# Tuning a nanobody against a YCII-related protein

Our target was a YCII-related domain-containing protein from Chlorellaceae.

Here is the target sequence: MQASAASGNTYHVLQYKFVPDMETKRAPVRQAHLDYLKNLADEKKLAMGGALVEPLDSSLLIFRNISKEEVEKIAVEDPYTKGDLVAEWTVRRYMRVVGDAE

Here is the starting nanobody, numbered sequentially rather than by an antibody scheme: QVQLVESGGGLVQAGGSLRLSCAASGYAFLFISIGWFRQAPGKEREGVAAMRTKDGSTLYADSVKGRFTISRDKGKNTVYLQMDSLKPEDTATYYCAALGGRLSGSVADHWGQGTQVTVSS

Predicted complex (target, then binder):
């Protein structure tokens, strides 16, 4: 099996499990979090990032071409984590089989 | 970098006590919790105790509740596991770990080298 279709990219998935009442609790730090993610996307490290909704209880962030340890650093430095809004995070290697490969 | 160094293991008779120490780097305390795991020969590694780094709250495996206590030295990066009323079944290599969450299952894993605890009958 292959890591990616075109370039041999490697991927890791960072999942957050949020604290209860995340929608309200995130308000003071949400913009800092979005800016943090935008910078990672501009650096081509974050391929896709978002939250699971209905309910708002978790996040899925897909990174490319950085190590598990680098993704762990991203998790610990995230404004959401520093703000005590993340109950748990996990990082796993992800094999991309299909999807946009640009 | 995450660094974790355990000490304090040894041989003790059943019913005795030991205190394990984990010298952890400051970066390890940015993880959600620091905890202790153990692995007996031929068995899977299992969670023993964890302490949430932000507020010090604790979580224990059922098999050790009431006998083991996890704590942290104030102002220092040392985490302890006080083990009382030890049983032969507690014989294992004990590991300190930095965790992205709770005691079991799904955490970013940084482990110490381990320290042996042997409880004789």

Every structure and every change in binding was computed, and none was measured.

## A108H/H110R

Set against the starting design, our first reference, the A108H/H110R variant was predicted to be a far weaker binder. In the binder's CDR3, His110 had hydrogen-bonded to and rested against Glu72 on a target helix, while Ala108 had no lasting contact. You might expect arginine to suit a glutamate, but the variant could not be placed reliably on the target. Added bulk at either position may have been responsible.

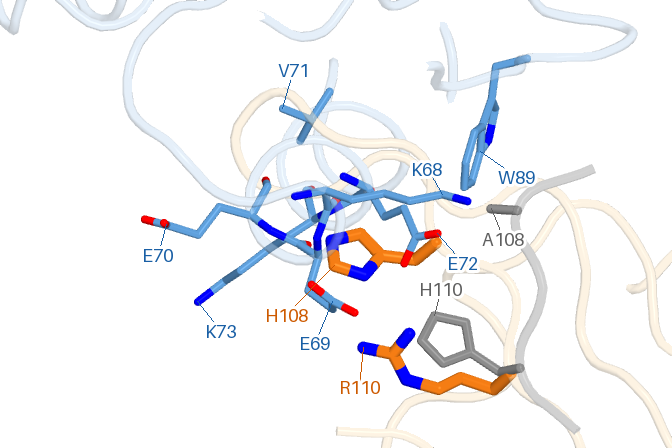
H110R and A108H laid onto the reference pose near target Glu69, Glu72 and Trp89, with old side chains gray, new ones orange and target residues blue. Each close-up shows one of several predicted models, with close polar atoms joined by dashes; the text follows the consensus of the predictions, so the two can differ.

## G100D/S106Y

Taken as a pair, G100D/S106Y appeared to disfavor predicted binding strongly. Gly100, in the binder's CDR3, had formed a backbone-to-backbone hydrogen bond with Trp89 on a target strand, whereas binder Ser106 had no steady partner. No dependable complex emerged afterward. Such a bond brings two main chains close together, so perhaps an aspartate did not fit, though we cannot rule out the tyrosine.

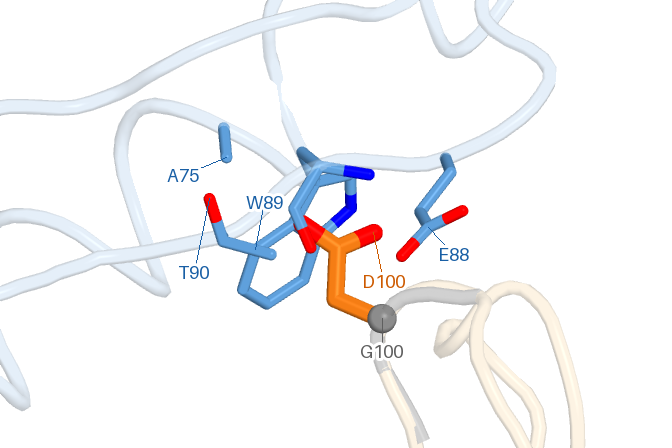
G100D laid onto the reference pose, with target Ala75, Glu88, Trp89 and Thr90.

## L30E

For L30E, the affinity prediction was a decline from the reference. Leu30 in the binder's CDR1 had lain against target Val76. Glutamate gave up that hydrophobic contact and put a negative charge near target Glu77. Both effects probably hurt, and new contacts elsewhere, with target Lys68, Glu69 and Lys73, did not compensate.

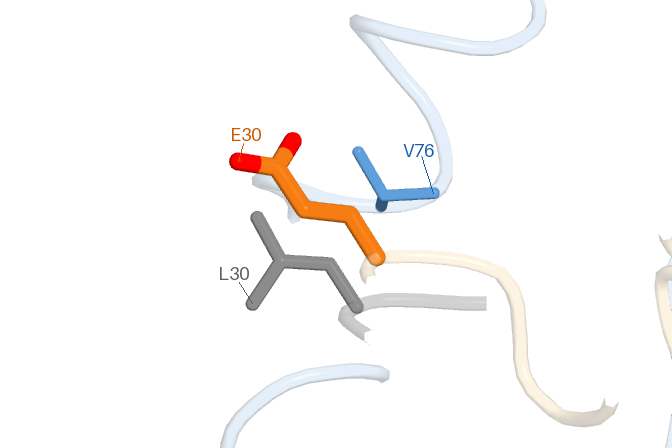
L30E beside target Val76.

## K54Y/G100F

Should K54Y/G100F be made, the prediction said, recognition of the target would deteriorate sharply. Lys54 in the binder's CDR2 had leaned on Asp84 in a target loop, and binder Gly100 had held the strand. With aromatic rings at both positions, the binding geometry became uncertain. Crowding at position 100 was plausible, but so was the cost of removing a positive charge beside an aspartate.

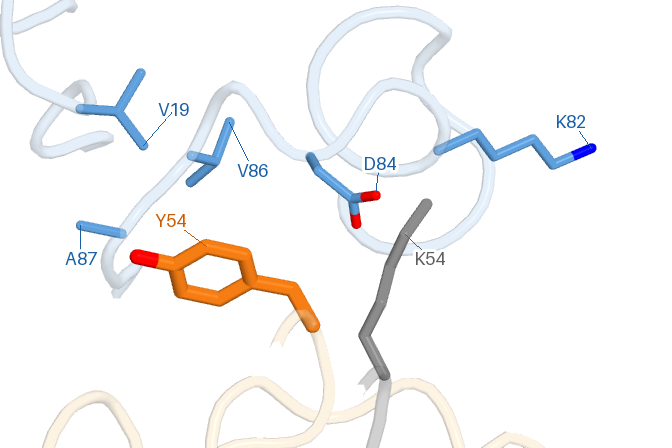
K54Y with target Lys82, Asp84, Val86 and Ala87.

## G101N/A108T

Benchmarked against the reference, G101N/A108T ranked far lower for predicted binding. In the binder, Gly101 had only grazed target Glu88 and Ala108 had no regular partner, yet the variant had no trustworthy placement. The contacts did not explain this. Possibly CDR3 needed a backbone shape that glycine adopts more easily than other residues.

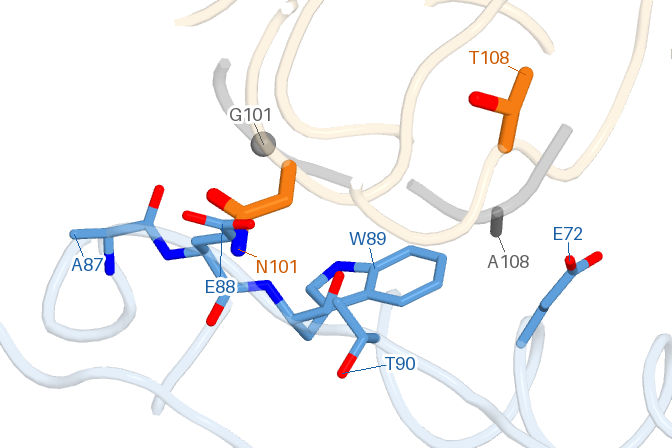
A108T and G101N laid onto the reference pose, near target Glu72, Glu88 and Trp89.

## R52A

The R52A variant, set against the reference, was predicted to be a roughly equivalent binder. Arg52 in the binder's CDR2 had only brushed target Asp84, and alanine made no lasting contact, so there was apparently little to lose. Binder Tyr27 and Asp109 picked up contacts with target Lys73 and Lys68, respectively, without a net benefit. The substitution was not kept.

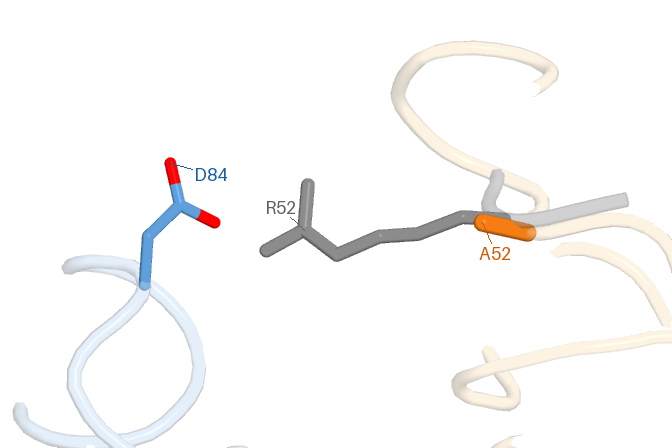
R52A beside target Asp84.

## R52L/R102Q

Taken together, R52L/R102Q appeared about neutral for computed binding. The binder's Arg52 and Arg102 had made only glancing contact with target Asp84 and Glu88, respectively, and neither replacement engaged the target. It seems that merely having opposite charges nearby contributed little here. The starting design remained our reference.

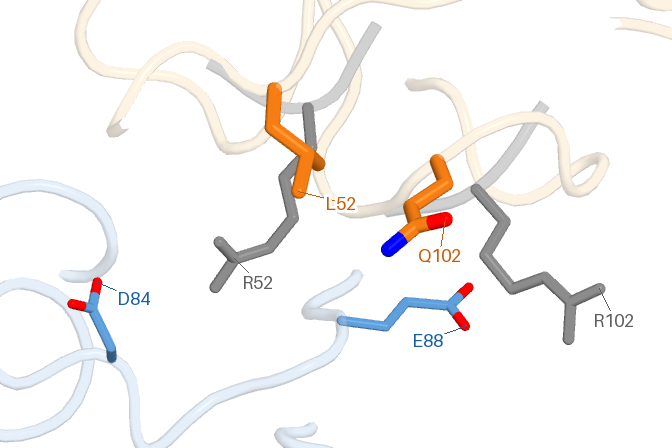
R102Q and R52L with target Asp84 and Glu88.

## I32M/D109Q

For I32M/D109Q, the affinity prediction was an improvement, and this variant became the reference. In the binder's CDR3, Asp109 had scarcely reached target Glu72. Gln109 made a backbone hydrogen bond to target Lys68, lay against target Trp89 and Thr90, and hydrogen-bonded to the backbone of target Val91. So a longer, neutral residue now linked helix and strand, and a negative charge near a glutamate was gone.

Meanwhile, in CDR1, methionine at position 32 traded isoleucine's contact with target Trp89 for one with Ala87. Binder Tyr27 also met target Lys73, and binder Val107 met target Thr90. The glutamine offered the more persuasive explanation, but neither substitution was tested alone.

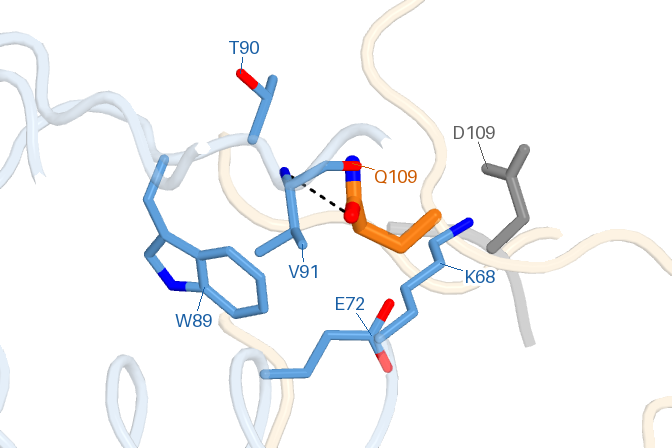
D109Q among target Lys68, Glu72, Trp89, Thr90 and Val91.

## F31L/G100V

With F31L/G100V, recognition of the target was expected to deteriorate severely. Phe31 in the binder's CDR1 had touched both target Glu72 and Trp89, the same tryptophan whose backbone bonded to binder Gly100. The variant found no convincing pose. Leucine removed an aromatic surface and valine added a branched side chain beside the strand, and either could have disturbed the fit.

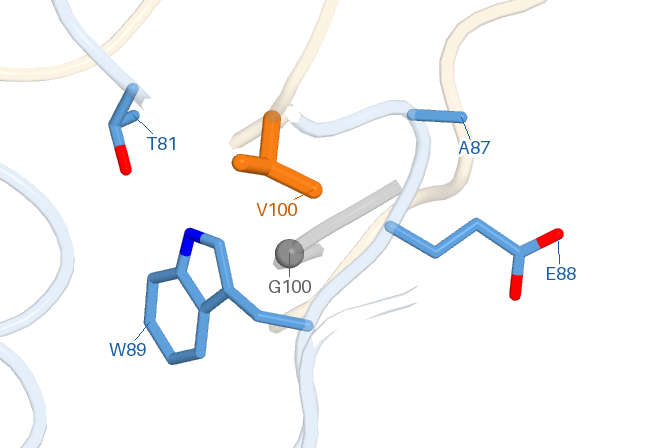
G100V with target Thr81, Ala87, Glu88 and Trp89.

## G101L/V107H

Compared with the reference, G101L/V107H ranked much lower for modelled binding. Binder Val107 had sat against target Glu88 and Thr90, while binder Gly101 had skimmed target Ala87 and Glu88. The new complex was too uncertain to interpret. This was another large loss involving Gly101, which suggested little tolerance for a side chain there, although replacing the compact valine could also have mattered.

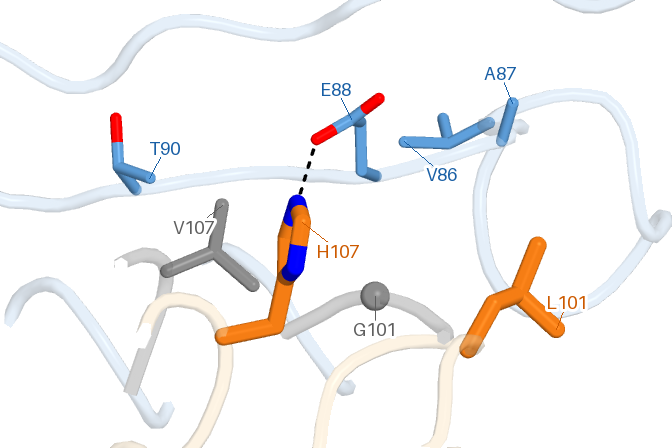
G101L and V107H with target Val86, Ala87, Glu88 and Thr90.

## S106R

Set against the reference, S106R was predicted to be a stronger binder, and it was carried forward. Serine at this CDR3 position had no steady contact, whereas arginine formed a salt bridge with target Glu88. Here we can credit a single substitution. The long, positive side chain probably reached a carboxylate that serine could not, without sacrificing an existing contact.

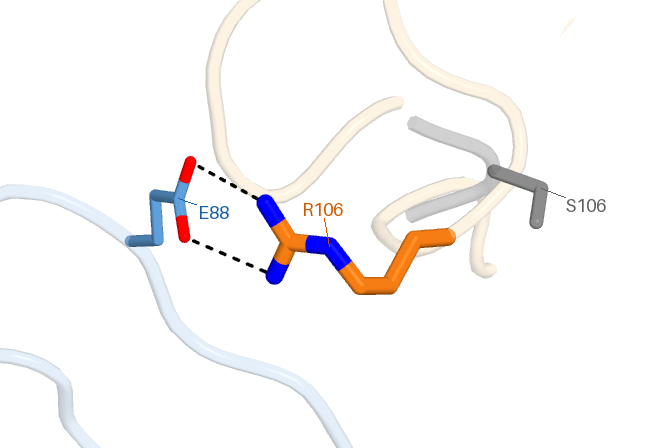
S106R beside target Glu88.

## F29E

Taken on its own, F29E appeared to disfavor predicted binding heavily. Notice that Phe29, in the binder's CDR1, had no persistent target contact, and glutamate only grazed target Val76. The losses came elsewhere: binder Tyr27 left target Lys73, and binder Arg106 and Val107 both let go of target Glu88, although binder Gln109 gained packing against target Val91. One reading is that the phenylalanine supported the loop from within and helped position other residues.

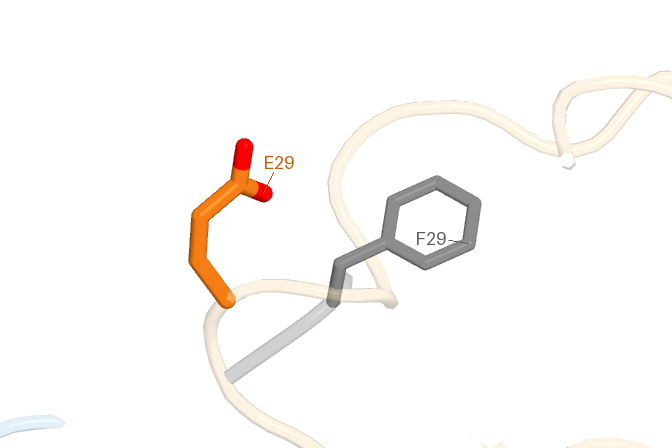
F29E, with no target residue close enough to be drawn.

## R52Y/G100Y

For R52Y/G100Y, predicted affinity fell far below that of the reference. The binder could no longer be positioned with confidence, leaving no assurance of the backbone bond between its residue 100 and target Trp89. Binder position 52, only lightly touching target Asp84, had already tolerated alanine and leucine. Suspicion therefore fell on the loss of glycine, though tyrosine at 52 was never tested separately.

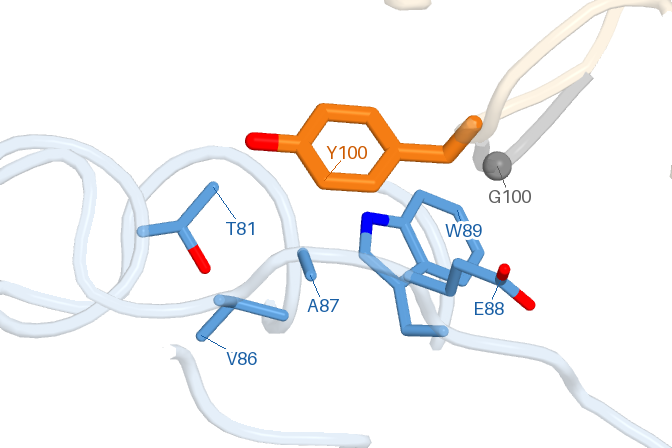
G100Y with target Thr81, Val86, Ala87, Glu88 and Trp89.

## Y27L/G100A

Were Y27L/G100A made, recognition was predicted to deteriorate. Binder Leu27 kept tyrosine's contact with target Lys73, and binder Ala100 preserved the backbone bond to target Trp89 while also nestling against it. Binder Met32 gained contact with target Glu88, but binder Val107 lost target Thr90. Even a methyl group may have nudged CDR3, although these contacts did not settle which substitution was costly.

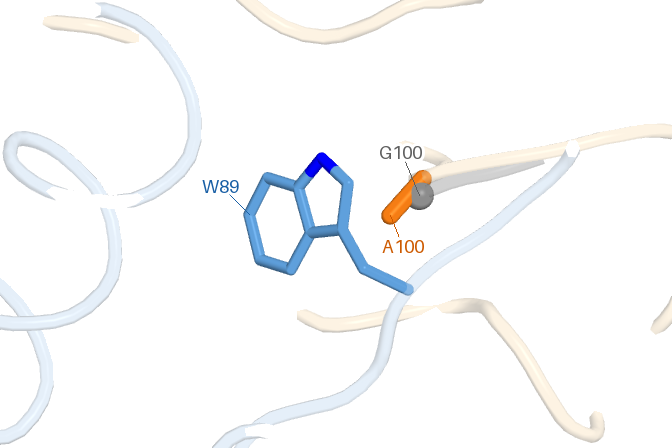
G100A beside target Trp89.

## G100L/Q109Y

Benchmarked against the reference, G100L/Q109Y ranked far lower in predicted binding. It replaced both binder residues that hydrogen-bonded to the target strand's backbone, Gly100 at target Trp89 and Gln109 at target Val91, and no reliable arrangement was found. Leucine may have crowded the strand, and tyrosine lacked the amide that glutamine had offered.

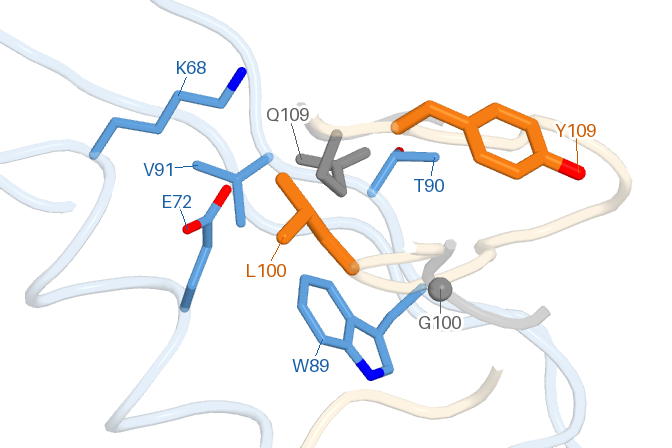
Q109Y and G100L laid onto the reference pose, with target Lys68, Trp89, Thr90 and Val91.

## Y27I/I34L

The Y27I/I34L variant, set against the reference, was predicted to bind more strongly, and both CDR1 substitutions were kept. Where binder Tyr27 had touched target Lys73, Ile27 lay against both Glu72 and Lys73. Binder position 34 made no steady contact before or after. Elsewhere, binder Val2 gained packing and a backbone hydrogen bond with target Glu69, and binder Lys54 bonded to the backbone of target Lys82. Isoleucine may have fitted the helix more closely, or Leu34 may have acted from within the binder; the pair could not tell us which.

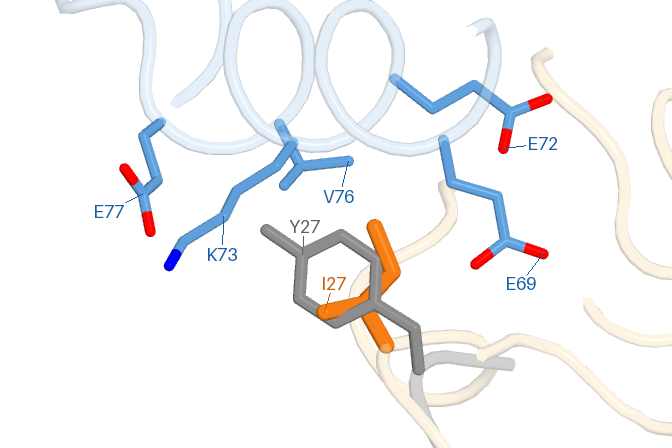
Y27I with target Glu69, Glu72, Lys73 and Val76.

## What this target wants from a binder

The best design carried Y27I/I32M/I34L/S106R/D109Q and was predicted to bind far better than the start, with a confidently modelled interface.

Here is its sequence: QVQLVESGGGLVQAGGSLRLSCAASGIAFLFMSLGWFRQAPGKEREGVAAMRTKDGSTLYADSVKGRFTISRDKGKNTVYLQMDSLKPEDTATYYCAALGGRLSGRVAQHWGQGTQVTVSS

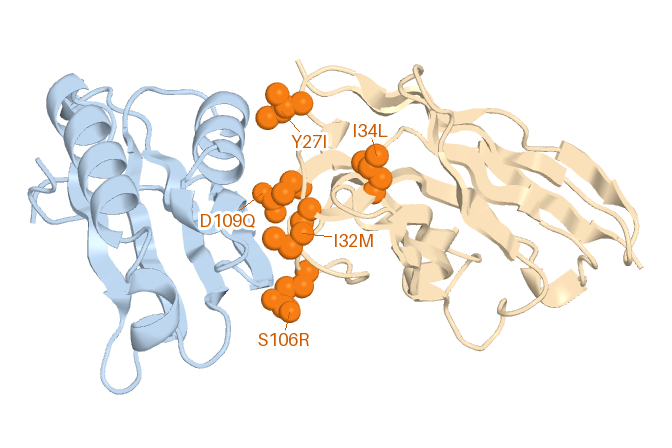
The whole final complex, with the target pale blue, the binder pale orange and side chains that differ from the start as orange spheres.

So what should you take away? The predictions favored a binder that held the target's strand and helix together. In CDR3, that meant glycine at 100 for a close backbone approach to target Trp89, a long positive side chain at 106 for target Glu88, and a neutral amide at 109 reaching target Val91. Binder Val107 and His110 added contacts with strand and helix, respectively.

In CDR1, the favored design presented hydrophobic side chains: Ile27 and Leu30 on the target helix, Phe31 against target Glu72 and Trp89, and Met32 against target Ala87. In CDR2, binder Lys54 and Arg52 both ended up in salt bridges with target Asp84, although Arg52 had been dispensable earlier.

The predictions argued against glutamate at binder positions 29 and 30, even though Phe29 had no steady target contact. They also disfavored every variant that replaced Gly100 or Gly101. Those substitutions always came with a partner, so the case was circumstantial, but it consistently favored keeping both glycines.